Minibinder variants against flavin reductase

The starting design was an 82-residue, three-helix minibinder modelled against flavin reductase from an Actinomycetes bacterium. None of these binders was made or assayed, so all structures and binding effects are computed predictions.

Target sequence: MADLDFRALLGRWGTGVSVITAQSSEGPAGGTVNAFTALSLEPPLVLVCFDLSSRTLHAVRESERFAVNILSAAQQETSRLFATKRPQSDKFFETPHRLEHGAPVLDGSLAWLVCSLDSELRRGDHVIAIGQVLDGGYDEHADPLLYYRGSYLQPPMSKEN

Starting design: SEEDEDVERFLREQEPHIRKLAARIQDREFAAEALREAERLIEQTREAVRRGDDDGTVGLIIAIGALFNYMLRQYLAEEAQQ

This is the structural model for those sequences.
Amino acid sequence: MADLDFRALLGRWGTGVSVITAQSSEGPAGGTVNAFTALSLEPPLVLVCFDLSSRTLHAVRESERFAVNILSAAQQETSRLFATKRPQSDKFFETPHRLEHGAPVLDGSLAWLVCSLDSELRRGDHVIAIGQVLDGGYDEHADPLLYYRGSYLQPPMSKEN
Amino acid sequence: SEEDEDVERFLREQEPHIRKLAARIQDREFAAEALREAERLIEQTREAVRRGDDDGTVGLIIAIGALFNYMLRQYLAEEAQQ
């Protein structure tokens, strides 16, 4: 009987890519995730899961605010950068951003949401953060950054440009 | 425990959000099936909490969120066809 390769199976689920960002007293912090999920329309709630050791989680707890930056196809290098363990100050020095409602928002994103921290659920070394959406925006002309089988998909070629 | 009570509170608060969205979905068969799946996931989450299965509990909470997103896609598709 062949062994089940769960990681390979999950890799075939193509996803968008998001960077979660928050402001701390030591500066901005952020980390790449593949997705977040909605929990409610009214009130508008979302869920993000962190490892307990996450530097981004520390900033979320301190500020009680975070942004979900849904990345555009032009932000492939941003996605890679925020997936590393490099110092947060280096990441944000290299990445254009602005503050919205006390949370860093990355310029050039497909969409962004800024949330207040509503609650947390801790189970073992996981923390599920529930955020209530305060504000958001999107770029109608940007293409999404897509992640499939451990790779970013190339944007399609378009004759309309 | 306090962590267990937090999960139970989440489940009790999430259920009406799911029901409110289901009420807005025009495809009543889809909505009824989504509500049955929500009830199943909520009970499975309670069972995972009772047996101290932390990874299972996290996965089930994420699955409840995924169900909400699936329902949201149905609702938004129906709105777009108007």
């Amino acid at each position: 009987m062949a062994d089940l390769d769960f990681r390979a199976l999950l890799g075939r689920w193509g996803t968008g890519v998001s960077v979660i960002t928050a402001q701390s007293s030591e500066g901005p912090a952020g980390g790449t995730v593949n997705a977040f999920t909605a929990l409610s329309l009214e009130p508008p709630l979302v869920l993000v899961c962190f490892d307990l050791s996450s530097r981004t989680l520390h900033a979320v707890r301190e500020s009680e605010r975070f942004a979900v930056n849904i990345l555009s196809a032009a932000q492939q290098e941003t996605s890679r950068l925020f997936a590393t363990k490099r110092p947060q100050s280096d990441k944000f020095f290299e990445t254009p951003h602005r503050l919205e409602h006390g949370a860093p928002v990355l310029d050039g994103s497909l969409a962004w949401l800024v949330c207040s921290l509503d609650s947390e659920l801790r189970r073992g070394d996981h923390v599920i953060a529930i955020g209530q959406v305060l504000d958001g925006g999107y770029d109608e002309h940007a293409d999404p950054l897509l992640y499939y089988r451990g790779s970013y998909l190339q944007p399609p070629m378009s004759k309309e440009n | 425990s306090e962590e267990d009570e937090d999960v139970e509170r989440f489940l009790r608060e999430q259920e009406p959000h799911i029901r409110k969205l289901a009420a807005r979905i025009q495809d009543r068969e889809f909505a009824a099936e989504a509500l049955r799946e929500a009830e199943r996931l909520i009970e499975q989450t309670r069972e995972a909490v009772r047996r101290g299965d932390d990874d299972g509990t996290v996965g089930l909470i994420i699955a409840i969120g995924a169900l909400f997103n699936y329902m949201l896609r149905q609702y938004l598709a129906e709105e777009a066809q108007q």

Helices 1 and 3 of the binder lay across the target's strands. In the middle, binder Phe10, Ile61 and Phe68 covered a largely nonpolar surface that included target Leu39, Leu121, Ile128 and Ile130, while binder Gln14 hydrogen-bonded to the Leu39 backbone. At one end, binder Asp4, Asp54, Thr57 and Val58 gathered around target Arg123. At the other, binder His17, Lys20 and Arg24 met the stretch from target Ser40 to Pro43. Each variant was compared with the template, meaning the best design up to that point.

1. Phe10Ser lowered predicted affinity sharply. In the template, this helix 1 ring rested against target Leu39, Leu121 and Ile130, whereas the serine variant could not be placed reliably on the target. A small hydroxyl side chain would leave those nonpolar residues uncovered, which probably removed an anchor.

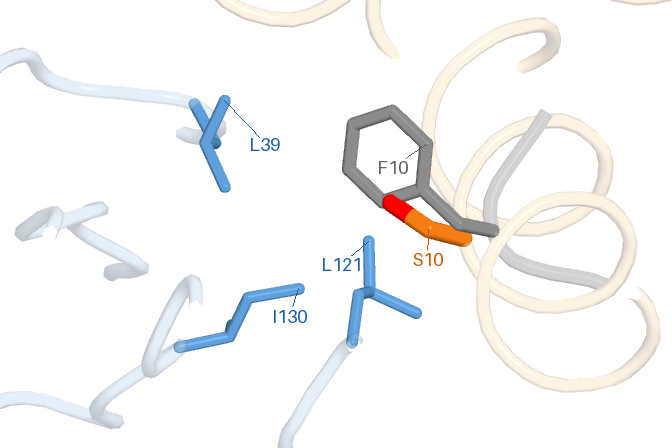
Phe10Ser overlaid on the starting pose beside target Leu39, Leu121 and Ile130, with the old side chain gray, the new one orange and target residues blue. Throughout, dashed lines are the polar contacts of just the one model drawn; the description keeps to bonds found in a majority of the models.

2. Arg24Lys with Thr57Glu gave lower predicted affinity. On helix 1, Arg24 had formed a salt bridge with target Glu42, which lysine did not maintain. On helix 3, Glu57 replaced threonine's packing against target Arg123 with a salt bridge, and binder Glu3 and Val7 also picked up contacts with that arginine. The gains there evidently did not offset the losses, though the cost cannot be assigned to either swap.

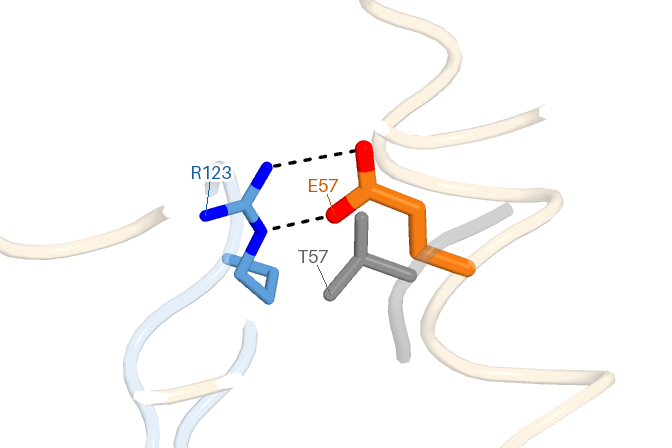
Thr57Glu beside target Arg123.

3. Predicted affinity also fell with Phe10Met and Lys20Leu, both on helix 1. Methionine reached only target Leu121, giving up Leu39 and Ile130, and leucine could not make Lys20's hydrogen bond to the target Glu42 backbone. New contacts elsewhere, from binder Val7 to Arg123, Asp55 to His126 and Leu72 to target Leu10, did not compensate. Together with the serine result, this suggests that position 10 needs the breadth of a ring, although Lys20Leu may share the blame.

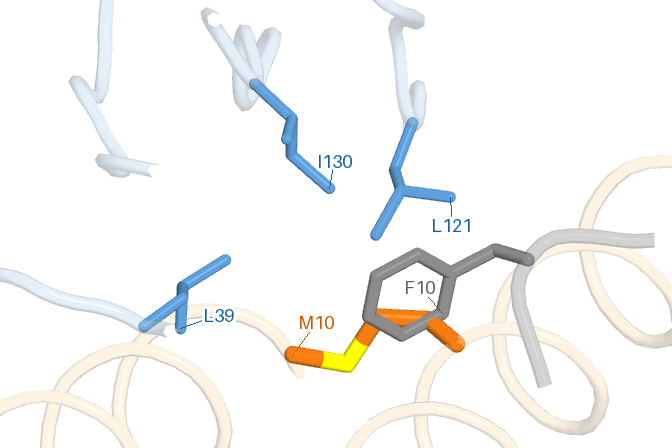
Phe10Met among target Leu39, Leu121 and Ile130.

4. Asp4Gly reduced predicted affinity. The aspartate, near the start of helix 1, had a salt bridge with target Arg123, which glycine only grazed. Binder Asp55 gained a hydrogen bond to target His126, but losing the charge pair probably mattered more. Glycine's flexibility may also have loosened the helix.

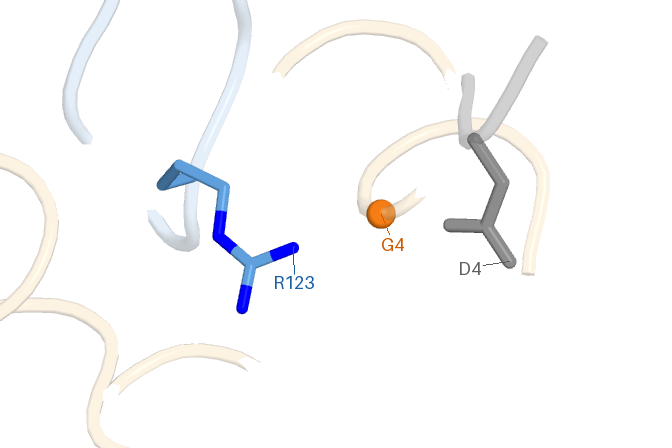
Asp4Gly next to target Arg123.

5. Asp27Asn with Glu33Ala left predicted affinity about the same. Position 27 lay in a binder loop and position 33 in helix 2, and neither had a lasting contact with the target before or after. Removing these outlying negative charges seemed to matter little, and the starting design remained the template.

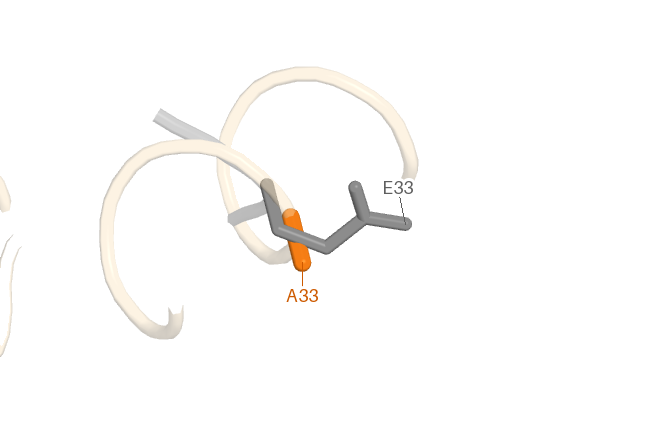
Glu33Ala, with no target residue near enough to be drawn.

6. His17Arg with Ile18His raised predicted affinity. On helix 1, His17 had hydrogen-bonded to target Ser40 and lain against Ser40 and Pro43, but arginine kept only the packing on Ser40. Position 18 stayed off the target, and binder Lys20 lost its bond to the Glu42 backbone. These contacts do not explain the gain. A positive charge near target Glu42 may have helped, but the swaps were not separated. Both were carried into the new template.

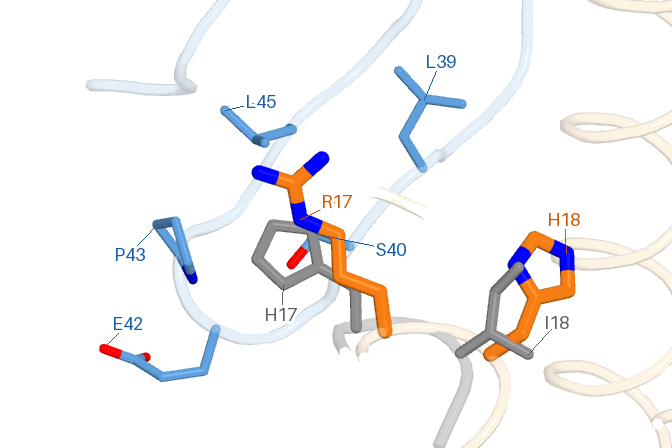
His17Arg and Ile18His near target Leu39, Ser40, Glu42, Pro43 and Leu45.

7. With Asp54Gln and Leu72Gly, predicted affinity was much lower. The swaps lay toward opposite ends of helix 3, where Asp54 had paired with target Arg123 and leaned on Gly124, and Leu72 had rested on target Leu41. The variant had no dependable binding pose. Glutamine removed a charge, while glycine removed a nonpolar side chain and may have weakened the helix. Either could have been responsible.

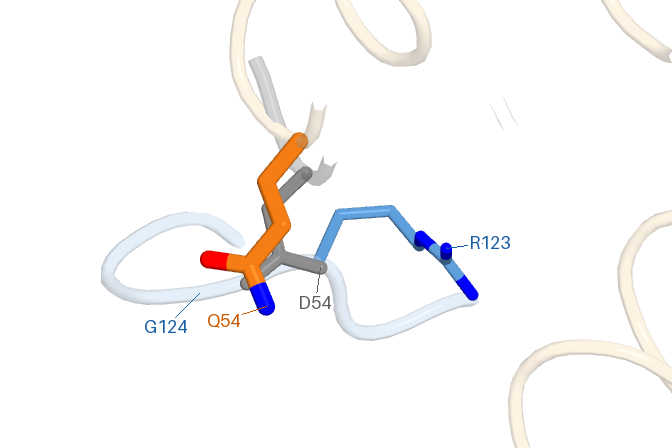
Asp54Gln beside target Arg123 and Gly124.

8. Glu3Pro brought predicted affinity down. At the tip of helix 1, glutamate had lain against target Arg122, whereas proline only brushed Arg122 and Arg123. Binder Asp55 also sat close to target Asp125, a pairing of like charges. Losing a negative charge beside the arginines is a plausible cause, as is proline's constraint on the backbone.

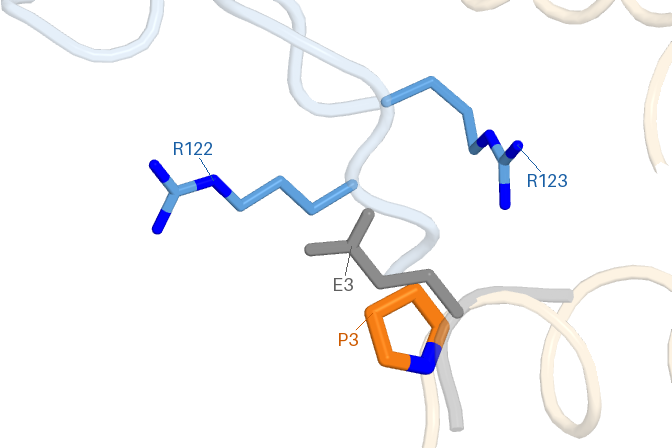
Glu3Pro near target Arg122 and Arg123.

9. Gly65Tyr with Asn69Tyr produced a large drop in predicted affinity. These positions were a turn apart on helix 3, where the Gly65 backbone had hydrogen-bonded to target Thr37 and Asn69 had lightly touched Thr37 and Ala38. No convincing complex emerged for the variant. The helix ran close to the target strand here and probably had no room for both rings, though neither was tried alone.

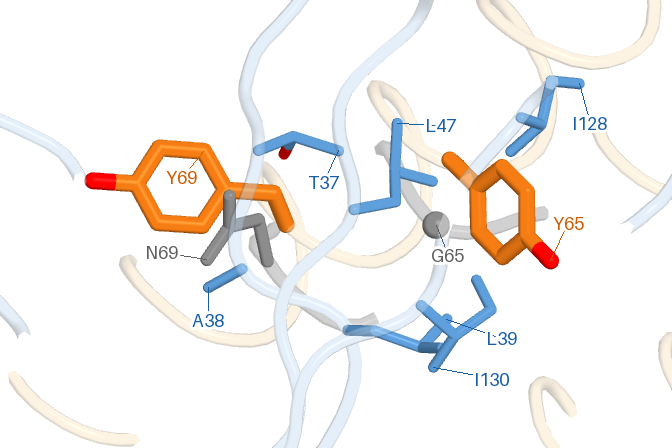
Gly65Tyr and Asn69Tyr with target Thr37, Ala38, Leu39, Leu47, Ile128 and Ile130.

10. Predicted affinity was higher with Asn69Ser alone. Where asparagine had only skimmed target Thr37 and Ala38, serine made a hydrogen bond to the Ala38 backbone, although the bond from binder Gly65 to Thr37 was lost. A short hydroxyl side chain seems to suit this narrow gap, reaching the strand without crowding it as tyrosine may have done. Ser69 joined the template.

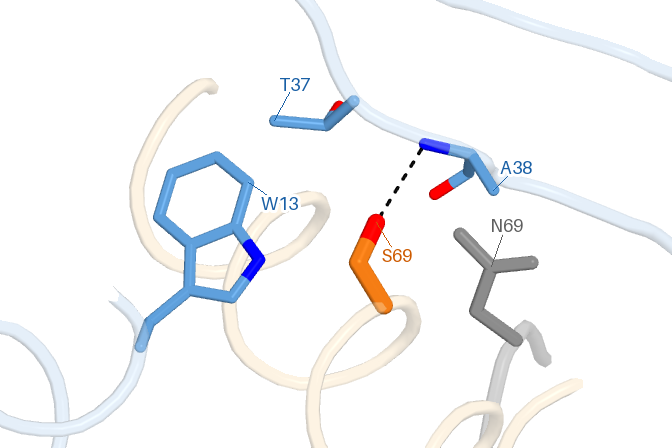
Asn69Ser near target Trp13, Thr37 and Ala38.

11. Gln74Arg made little difference to predicted affinity. Neither side chain at this helix 3 position engaged the target consistently. Binder Tyr70 came to rest against target Trp13, but with no evident benefit, and the swap was not kept.

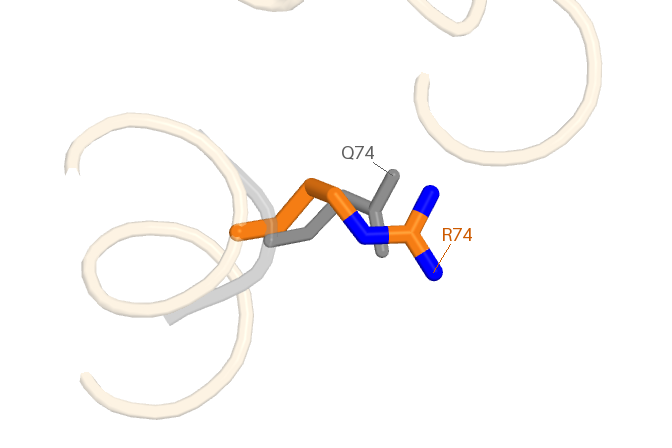
Gln74Arg, with no target residue within drawing range.

12. Ala66Arg increased predicted affinity. On helix 3, alanine had scarcely reached target Thr37, while arginine packed against it. Binder Val7 also settled against target Arg123. No salt bridge appeared for the new arginine, so the benefit may have come from its long side chain covering more surface. This variant became the template.

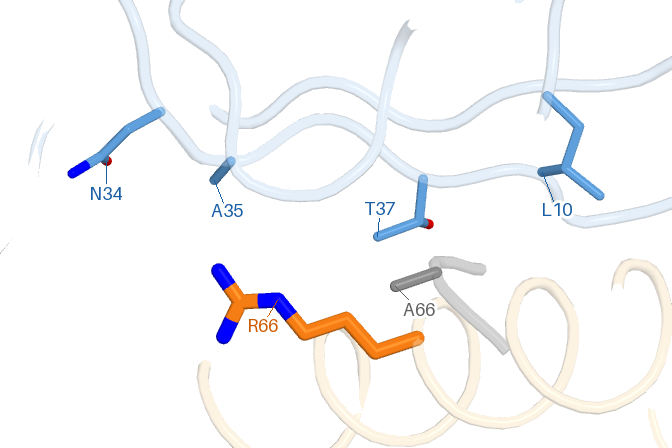
Ala66Arg with target Leu10, Asn34, Ala35 and Thr37.

13. Arg17Glu resulted in lower predicted affinity. By this stage, the helix 1 arginine made only glancing contact with target Leu39, Ser40 and Leu45, whereas glutamate both packed against Ser40 and hydrogen-bonded to it. Closer contact therefore did not mean a better result. Repulsion from target Glu42 is a reasonable inference, and it fits the earlier gain when arginine replaced histidine alongside Ile18His.

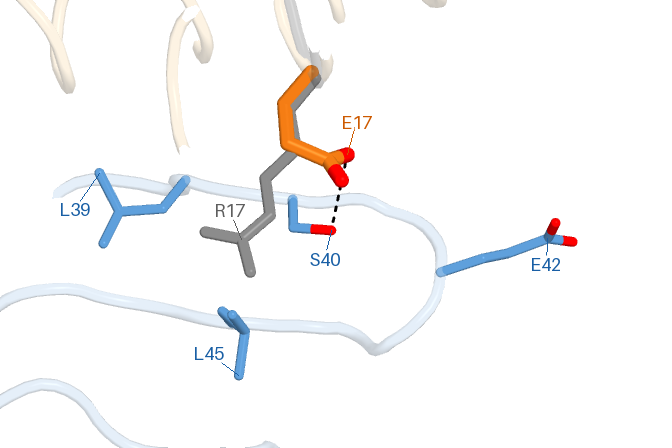
Arg17Glu near target Leu39, Ser40, Glu42 and Leu45.

14. Predicted affinity was essentially unchanged by Ala80Glu. Near the end of helix 3, neither alanine nor glutamate held a contact with the target. Target Arg7 was in the vicinity, but no salt bridge formed, and the template kept alanine.

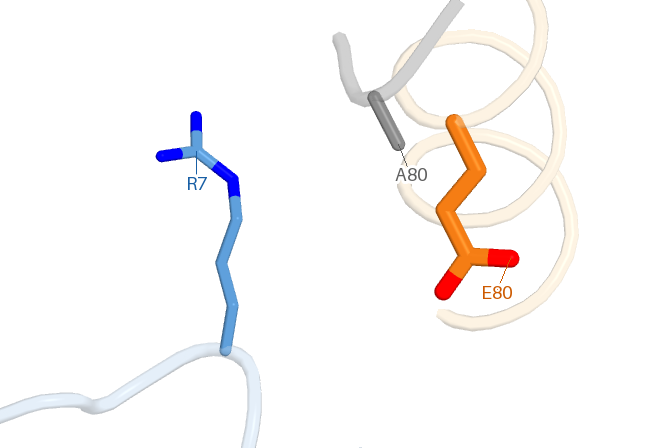
Ala80Glu and target Arg7.

15. Glu3Asp left predicted affinity roughly level and was not adopted. The shorter side chain gave up glutamate's packing on target Arg122 and only brushed Arg122 and Arg123, much as proline had. Since aspartate was tolerated and proline was not, negative charge or backbone behaviour probably mattered more at this helix tip than the packing did.

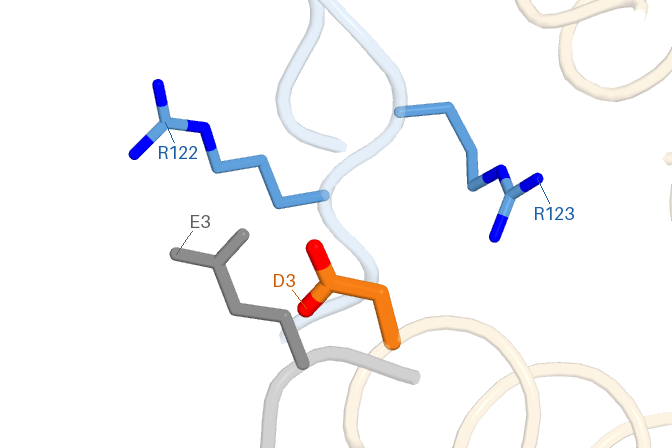
Glu3Asp beside target Arg122 and Arg123.

16. Leu76Lys had no clear effect on predicted affinity. Late in helix 3, leucine had lain against target Arg7 and Leu10, and lysine retained only the Arg7 contact. This edge of the interface seemed tolerant, perhaps because a charged tip could turn toward solvent. The template kept leucine.

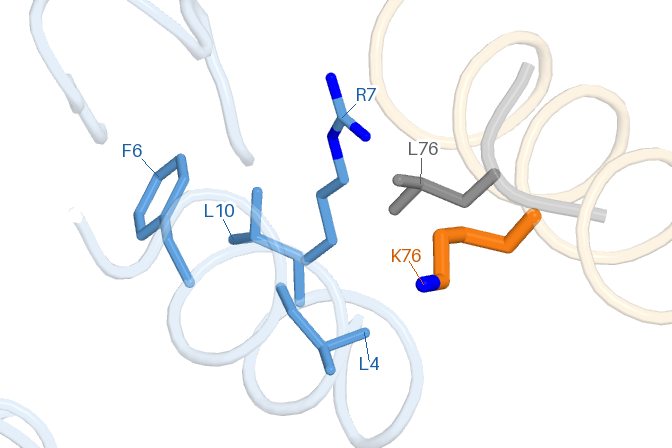
Leu76Lys with target Leu4, Phe6, Arg7 and Leu10.

The best design overall was variant 12, which carried His17Arg, Ile18His, Ala66Arg and Asn69Ser. Its predicted affinity was much higher than that of the starting design, and its interface was modelled with confidence.

Final design: SEEDEDVERFLREQEPRHRKLAARIQDREFAAEALREAERLIEQTREAVRRGDDDGTVGLIIAIGRLFSYMLRQYLAEEAQQ

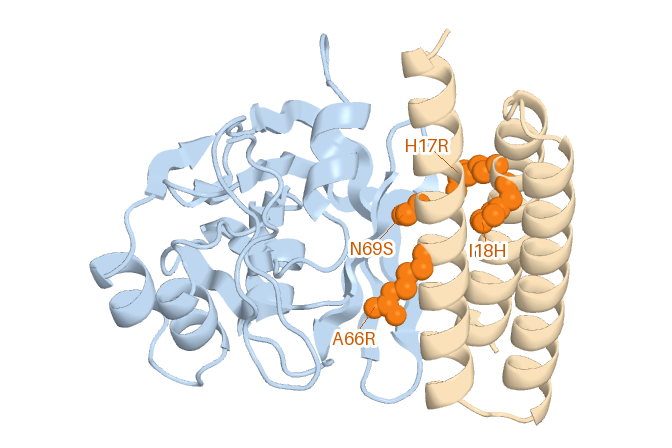
The whole final complex, with the target pale blue, the binder pale orange and the side chains that differ from the start as orange spheres.

For this target, the predictions favor a broad aromatic side chain at binder position 10, covering target Leu39, Leu121 and Ile130. In the final model, binder Ile61, Ile62, Phe68 and Leu72 extended that nonpolar surface, and Gln14 bonded to the Leu39 backbone, though none of these was changed on its own. Around target Arg122 and Arg123, the predictions favor acidic residues: aspartate at binder position 4, either acid at 3, and probably aspartate at 54. Along target Thr37 and Ala38, they favor a small hydrogen-bonding serine at binder position 69 and the reach of arginine at 66, with glycine retained at 65. Near target Glu42, arginine at binder position 17 was preferred to glutamate.

The changes to avoid, on the same predictions, are shrinking Phe10, putting glycine at 4 or proline at 3, making 17 acidic, placing bulky rings at both 65 and 69, and removing Asp54's charge together with Leu72's side chain. The swaps tried at binder positions 27, 33, 74, 76 and 80 barely moved predicted affinity. An added salt bridge or hydrogen bond was no guarantee of a predicted gain, so each is best weighed against the contacts lost and the charges nearby.